# A three-helix minibinder on a DUF559 domain-containing protein

The starting design was a 74-residue minibinder that gathered three helices around the Thr45 to Leu53 helical stretch of its target, a DUF559 domain-containing protein. All structures here were modelled, and every effect on binding came from calculation rather than experiment.

Target sequence: MVKSRVHRRKPFALNKPKRQTRKINKSSAFWQKLARTEPNNAEMTLYGIMCYLDLPYKYTGSGQFILMGCAPDFVHREKRKVVEMYGERWHDPSEEEARIKLFSMSDYQTLIVWQKELKPDNRKKLYKKLQEFELLV

Starting binder: SEEAEKKLEAQFKPIIERFFKLLDRNLERDDDEDDEGEEGAKRRPKFTPKELEEMRKKMPPAMKKFAKKELLND

The predicted pose of the binder on its target:
Amino acid sequence: MVKSRVHRRKPFALNKPKRQTRKINKSSAFWQKLARTEPNNAEMTLYGIMCYLDLPYKYTGSGQFILMGCAPDFVHREKRKVVEMYGERWHDPSEEEARIKLFSMSDYQTLIVWQKELKPDNRKKLYKKLQEFELLV
Amino acid sequence: SEEAEKKLEAQFKPIIERFFKLLDRNLERDDDEDDEGEEGAKRRPKFTPKELEEMRKKMPPAMKKFAKKELLND
């Protein structure tokens, strides 16, 4: 699954397929190196929030950490926790439970953050959700 | 001292607000389709992940406490 960086954008990504995008169209080694550059704005917003909450995550969305065949967006430096940034255009809500269950097979706890949760009206609830996830045993 | 902490918080508040205001604006333009002259090369994040991690590690304890209070209480 992928990042919600709208991945691979084309300037007119009208029918960007959900397929994959993610890492599906890797055609060469240079593309893989390009994919390891920087998170998109939604991922940066979430990372900035986590940093200001003093949550020690590392960005791994370019493949710096592989878990169950996937590259999670963020991995906790001290605990078996990952956080994923999901866009509603690219993921169905049912995927959340499946991803949480998949990563739990390696004893990881997973939090999915949806792009709508980054909106100002939802932001305070997101801050509490992140803090509660940090305290989850 | 208490006055020093208040002065420090007053310095931190606009920095935090400006940072999130900038990210919020870029978040709403994440799917801009006509301003991308280049494919995949210009992602437009203002910071790298390493810069954010360094900021977190270098934040004074007072700023960490203030940031949590600002983000969680409002």
């Amino acid at each position: 699954m992928v990042k919600s960086r709208v991945h691979r954008r084309k300037p007119f990504a009208l029918n960007k397929p959900k397929r994959q995008t993610r890492k599906i169209n890797k055609s060469s080694a240079f593309w893989q190196k390009l994919a390891r550059t920087e998170p998109n704005n939604a991922e940066m917003t979430l990372y900035g929030i986590m940093c200001y909450l003093d949550l020690p995550y590392k960005y791994t969305g370019s493949g710096q950490f592989i878990l169950m065949g996937c590259a999670p967006d963020f991995v906790h430096r001290e605990k078996r926790k990952v956080v994923e940034m999901y866009g509603e255009r690219w993921h169905d809500p049912s995927e959340e439970e499946a991803r949480i269950k998949l990563f739990s097979m390696s004893d990881y706890q997973t939090l999915i953050v949806w792009q709508k949760e980054l909106k100002p009206d939802n932001r305070k609830k997101l801050y509490k959700k992140l803090q509660e996830f940090e305290l989850l045993v | 001292s208490e006055e020093a902490e208040k002065k420090l918080e007053a310095q931190f508040k606009p920095i935090i607000e400006r940072f999130f205001k900038l990210l919020d604006r870029n978040l709403e333009r994440d799917d801009d389709e006509d301003d991308e002259g280049e494919e995949g090369a210009k992602r437009r994040p203002k910071f790298t992940p390493k810069e954010l991690e360094e900021m977190r590690k270098k934040m004074p304890p007072a700023m960490k406490k203030f940031a949590k209070k600002e983000l969680l209480n409002d």

Target Tyr52 sat at the centre, surrounded by binder Ile16, Phe19, Phe20, Met55, Met59, Ala67 and Leu71. Around the rim, the binder formed salt bridges with target Asp54, Arg77 and Arg123. Each variant was made from, and compared with, the running best, initially this design. All mutations were in the binder.

## Around target Gly48, Tyr52 and Asp54

Variant 1 combined p.Arg43Leu, p.Arg56Val and p.Ala67Leu. Arg43 had grazed target Asn41, Arg56 had paired with target Asp54 while resting on Cys51 and Pro56, and Ala67 had touched target Tyr52. Predicted binding was reduced, and no reliable pose emerged. Valine cannot form a salt bridge and leucine may have crowded the tyrosine, but neither effect was isolated.

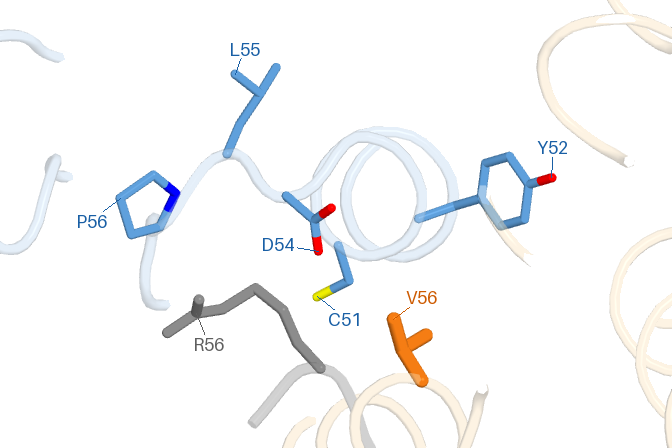
The p.Arg56Val site near target Cys51, Asp54 and Pro56, with the old side chain gray, the new one orange and target residues blue. In every panel, a dashed line is a polar contact in that particular model; the text goes by what most predictions agree on, which may be fewer bonds.

Variant 2 carried p.Glu33Leu, p.Leu52Tyr and p.Leu71Arg. Glu33 had no lasting partner, Leu52 had covered target Met44, Tyr47 and Gly48, and Leu71 had met target Tyr52, Leu53 and Tyr127. The set was predicted to destabilize the complex severely, and its placement was uncertain. Extra bulk at 52 or a charge in the nonpolar patch at 71 could have been responsible.

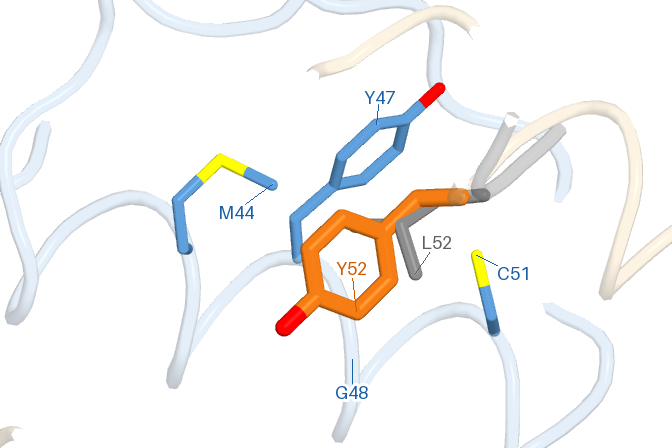
The p.Leu52Tyr site with target Met44, Tyr47 and Gly48.

In variant 3, p.Lys7Glu, p.Asn26Phe and p.Leu52Phe replaced a lysine away from the interface, an asparagine against target Asn41 and that same leucine. Predicted binding fell sharply, with no trustworthy pose. Both aromatic replacements at 52 may have been too large, although each came with other mutations.

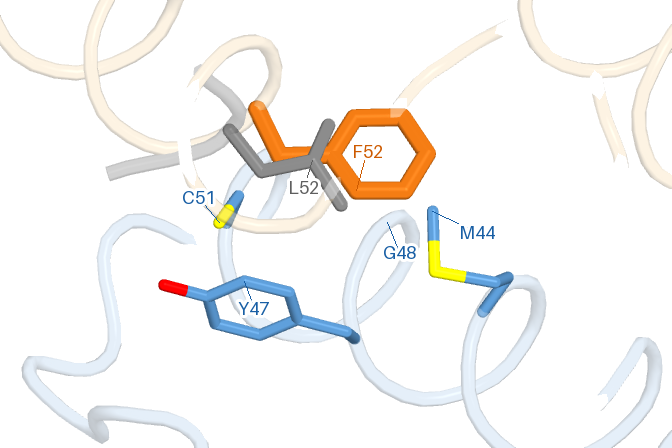
The p.Leu52Phe site with target Met44, Tyr47 and Gly48.

Variant 4 brought p.Phe19His, p.Pro45Ala and p.Arg56Thr. Phe19 had lain over target Gly48 and Tyr52, Pro45 on target Met44, and Arg56 against target Asp54. The combination was predicted to be harmful and could not be placed with confidence. A more polar ring, a looser loop and a lost ion pair were all plausible causes.

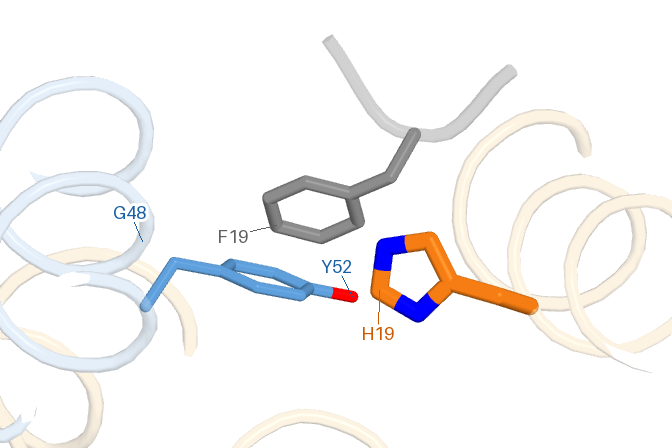
The p.Phe19His site with target Gly48 and Tyr52, the variant overlaid on the earlier pose.

Variant 5 introduced p.Phe20Met, p.Pro45Ile and p.Lys58Gln. Phe20 had contacted target Ile49 and Tyr52, and Pro45 target Met44, while Lys58 had no steady contact. Predicted binding was reduced and the pose was unresolved. Methionine may have filled the space less well than a flat ring, or the loop may have needed proline's stiffness.

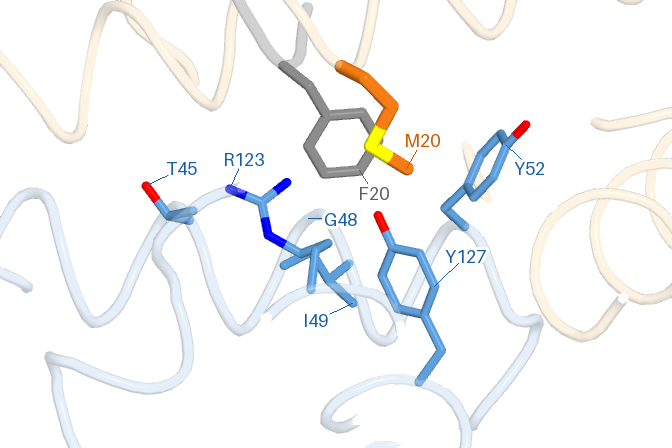
The p.Phe20Met site with target Ile49 and Tyr52.

Variant 6 was p.Leu71Ile alone, at the leucine touching target Tyr52, Leu53 and Tyr127. It was predicted to be very harmful, leaving no dependable pose. Isoleucine is equally large and greasy but branches closer to the backbone, so this site probably demanded leucine's shape as well as its hydrophobicity.

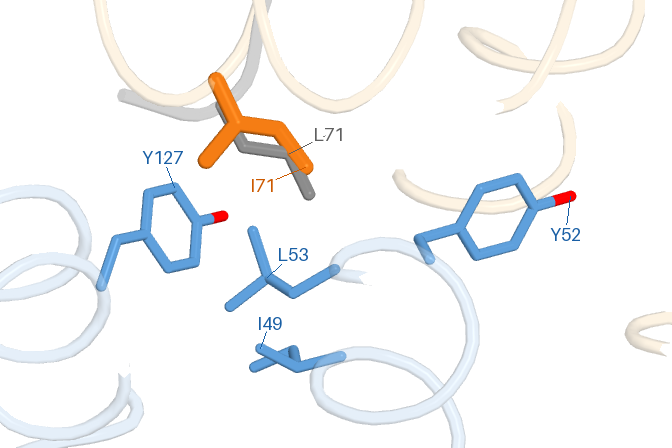
The p.Leu71Ile site with target Tyr52, Leu53 and Tyr127.

## The flanks at target Arg77 and Asn41

Variant 7, p.Glu53Asp, shortened the acid paired with target Arg77. Predicted binding was essentially unchanged. The salt bridge survived, but the pose shifted: binder Leu71 gained target Gln131, while binder Leu72 lost target Tyr127, Lys128 and Gln131. Either acid could apparently reach the arginine. The running best stayed the same.

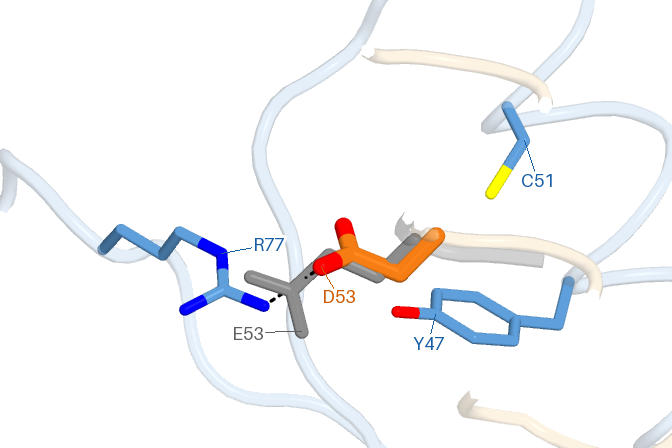
The p.Glu53Asp site with target Tyr47 and Arg77.

Variant 8 joined p.Asp30Glu, p.Pro45Val and p.Met55Glu. Asp30 had brushed target Asn40, Asn41 and Ala42, Pro45 had rested on target Met44, and Met55 on target Cys51 and Tyr52. These mutations were predicted to destabilize the complex, and no clear pose remained. A carboxylate in methionine's nonpolar site was one suspect, and the missing proline another.

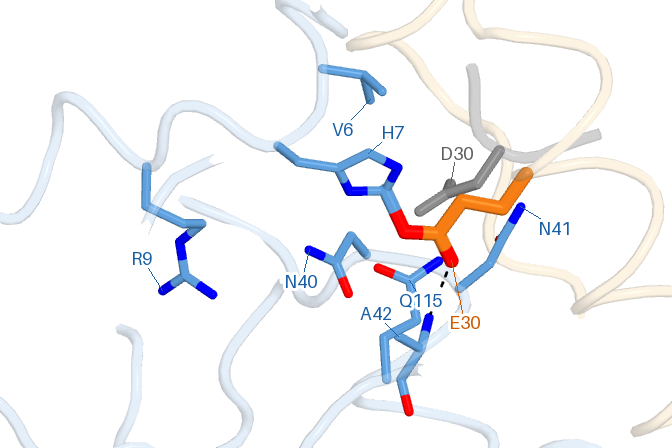
The p.Asp30Glu site with target Asn40, Asn41 and Ala42.

Variant 9 comprised p.Leu23Met, p.Arg43Lys and p.Arg56Glu, at residues that had respectively contacted target Thr45, skimmed Asn41 and bridged to Asp54. Predicted binding was greatly reduced, with the binder's position in doubt. Glutamate would have faced an acid that arginine had attracted, making repulsion a reasonable guess.

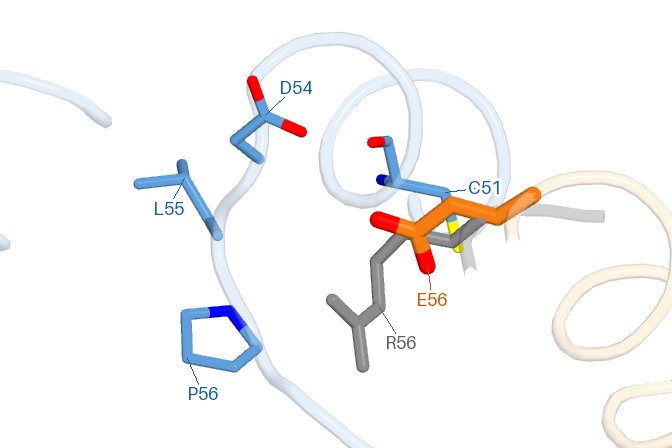
The p.Arg56Glu site with target Cys51, Asp54 and Pro56.

Variant 10 contained p.Asn26Gly, p.Asp32Ala and p.Asp74Gln. Asn26 had leaned on target Asn41, Asp32 had no regular partner, and Asp74 had made a backbone hydrogen bond with target Lys124. The trio was predicted to stabilize the complex greatly and became the running best.

Gly26 now made a backbone hydrogen bond with target Asn41, which also gained packing from binder Leu27 and a hydrogen bond from binder Asp30. Binder Asp34 paired with target Arg89, while binder Leu52 lost target Gly48. Neither Ala32 nor Gln74 held a steady contact. Removing the side chain at 26 may have let helix 1 settle against target Asn41, though the credit belonged to the three mutations jointly.

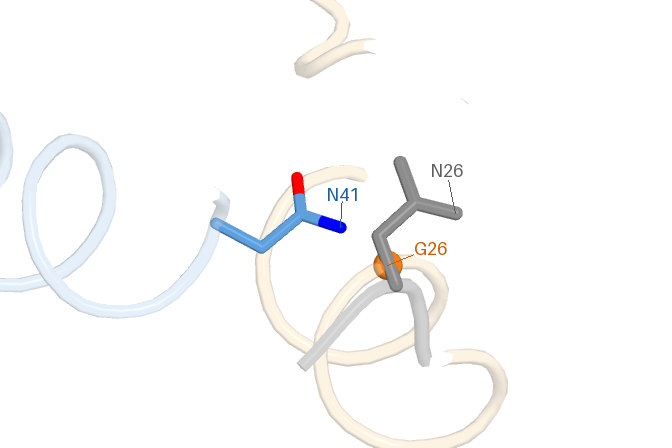
The p.Asn26Gly site with target Asn41.

## The charged rim and helix 3

Variant 11 added p.Asp24Phe, p.Arg56Tyr and p.Leu72Lys. Asp24 had paired with target Arg123, and Arg56 with target Asp54, despite lying near the like-charged target Arg77. Leu72 had touched target Leu53, Tyr127, Lys128 and Gln131. A large loss of binding was predicted, without a credible pose. Removing salt bridges and placing lysine near a target lysine could both have contributed.

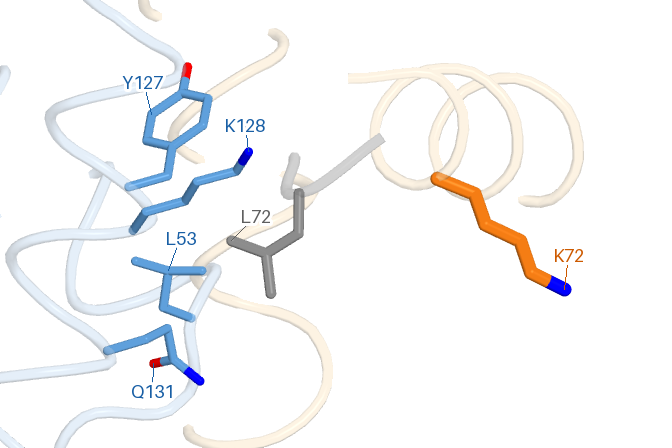
The p.Leu72Lys site with target Leu53, Tyr127, Lys128 and Gln131, the variant overlaid on the earlier pose.

Variant 12 grouped p.Glu39Trp, p.Arg56His and p.Lys64Met. Glu39 had no stable contact, whereas Arg56 and Lys64 had both paired with target Asp54. The group was predicted to be strongly destabilizing, and the model settled on no convincing arrangement. Histidine is mostly neutral and methionine uncharged, so the target's acid probably lost its compensating charges.

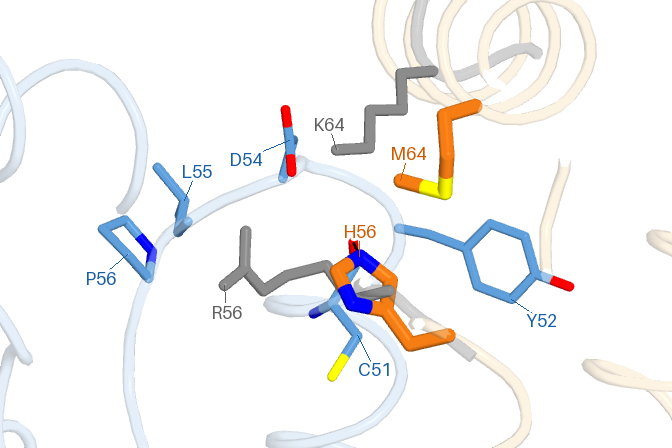
The p.Arg56His and p.Lys64Met sites with target Cys51, Asp54 and Pro56.

Variant 13 applied p.Glu53Asp to the current running best, where Glu53 still paired with target Arg77. Predicted binding was improved, and this variant became the running best. Asp53 kept the salt bridge and added packing and a hydrogen bond with target Tyr47. The shorter acid seemed to serve both partners here. Since it had been neutral in variant 7, its value evidently depended on the rest of the binder.

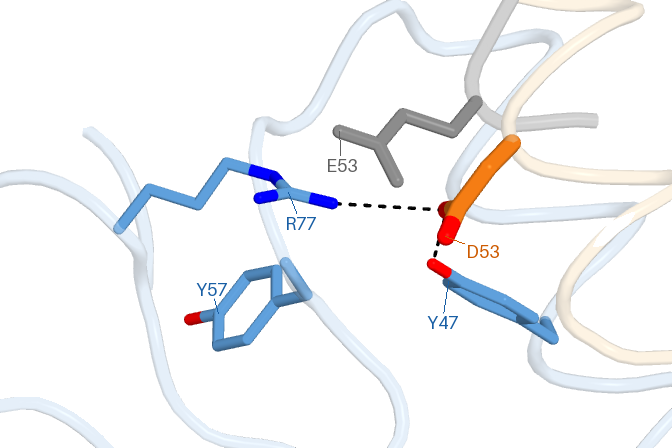
The p.Glu53Asp site with target Tyr47 and Arg77.

## Helix 1 and the adjoining loop

Variant 14, p.Gly40Pro, altered a loop residue with no consistent target contact. It was predicted to be harmless, without benefit, and was not retained. Pro40 found no partner either. Binder Arg56 gained a hydrogen bond to the backbone of target Leu55, while binder Leu27 and Asp30 lost packing around target Asn41, changes that may have cancelled out.

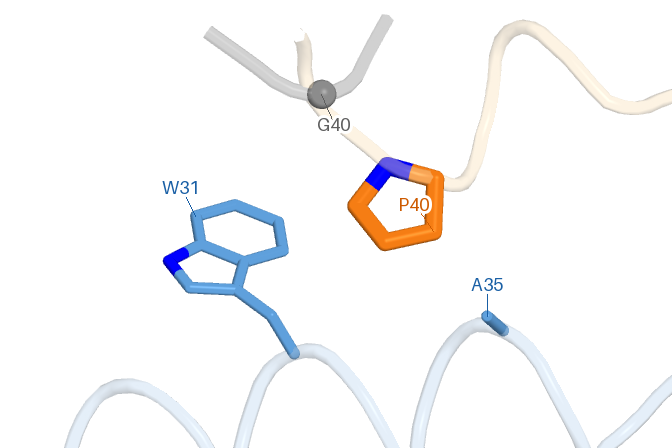
The p.Gly40Pro site with target Trp31 and Ala35, the old binder overlaid on the new pose.

Variant 15, p.Asp34Glu, lengthened an acid that by now only just reached target Arg89. Predicted binding stayed about level, so the running best stood. Glu34 packed against that arginine and formed a salt bridge, but an exposed ion pair may barely repay the water and flexibility it gives up.

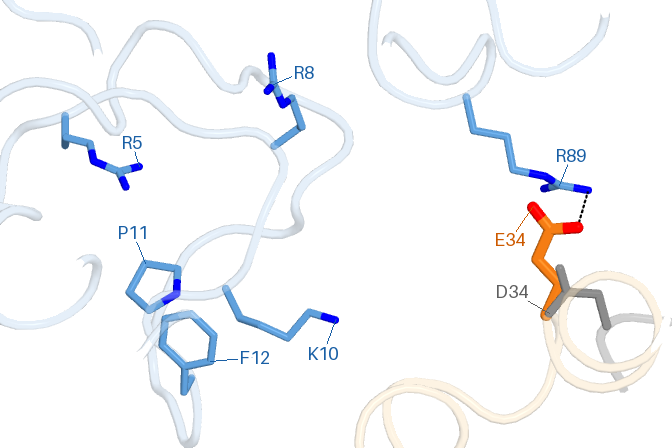
The p.Asp34Glu site with target Arg89.

Variant 16 consisted of p.Phe20Thr, p.Lys64Asn and p.Gln74Asp. Phe20 had covered target Ile49 and Tyr52, Lys64 had paired with target Asp54, and Gln74 in this design made a backbone hydrogen bond with target Lys124. The result was predicted to be highly harmful and gave no reliable pose. Lost aromatic packing and lost charge were likely factors, inseparable from the reversion at 74.

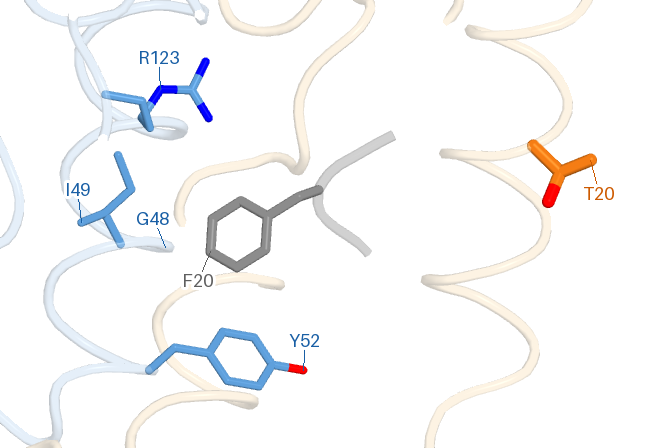
The p.Phe20Thr site with target Ile49 and Tyr52, the variant overlaid on the earlier pose.

Variant 17 combined p.Phe19Thr, p.Asp30Tyr and p.Asp34Glu. Phe19 had covered target Gly48 and Tyr52, Asp30 had hydrogen-bonded to target Asn41, and Asp34 had grazed target Arg89. Predicted binding dropped steeply, and the pose was uncertain. Because p.Asp34Glu alone had been neutral, suspicion fell on the lost ring at 19 or the added bulk at 30.

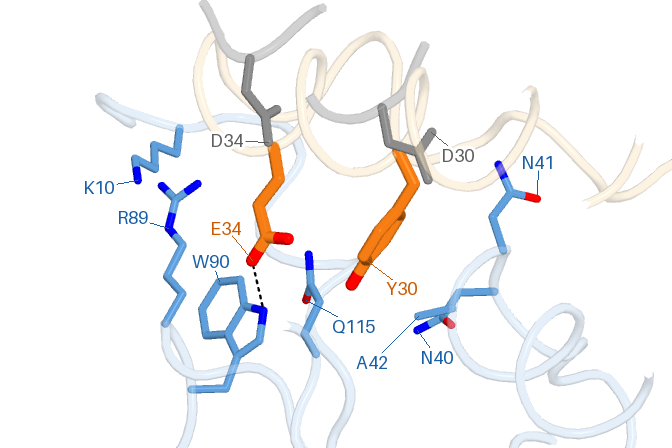
The p.Asp30Tyr and p.Asp34Glu sites with target Asn41 and Arg89.

## The whole interface

The best design overall was variant 13, carrying p.Asn26Gly, p.Asp32Ala, p.Glu53Asp and p.Asp74Gln. Its predicted binding was far better than the start's, and its interface was modelled with confidence.

Final binder: SEEAEKKLEAQFKPIIERFFKLLDRGLERDDAEDDEGEEGAKRRPKFTPKELDEMRKKMPPAMKKFAKKELLNQ

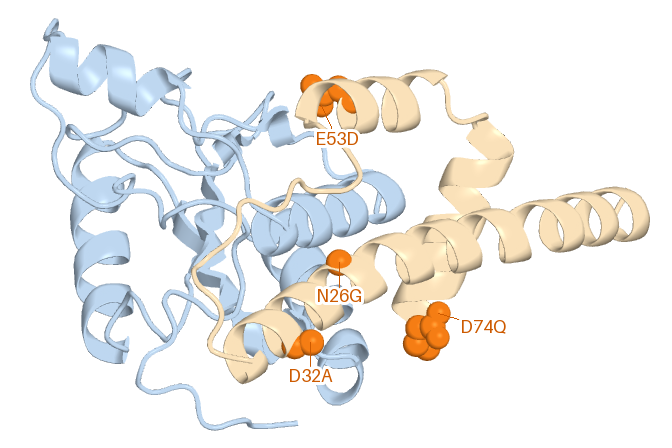
The final complex, with the target pale blue, the binder pale orange and side chains differing from the start as orange spheres.

The predictions favored a closely fitted nonpolar core on the target's Thr45 to Leu53 stretch, supplied by binder Phe19, Phe20, Leu23, Leu52 and Met55, with Pro45 on target Met44 and Leu71 on target Leu53 and Tyr127. Only Leu71 was tested alone, and even isoleucine was a poor substitute.

At the rim, they favored positive Arg56 and Lys64 for target Asp54, an acid at 24 for target Arg123, and a short acid at 53 for target Tyr47 and Arg77. Near target Asn41, they favored Gly26 with Asp30, in a binder also carrying Ala32 and Gln74.

The changes to avoid, judging mostly from combined mutations, were aromatics at 52, loss of the rings at 19 and 20 or the proline at 45, charges in the core, and removal of the positive partners of target Asp54. Stiffening the loop at 40 or lengthening the acid at 34 offered no predicted gain.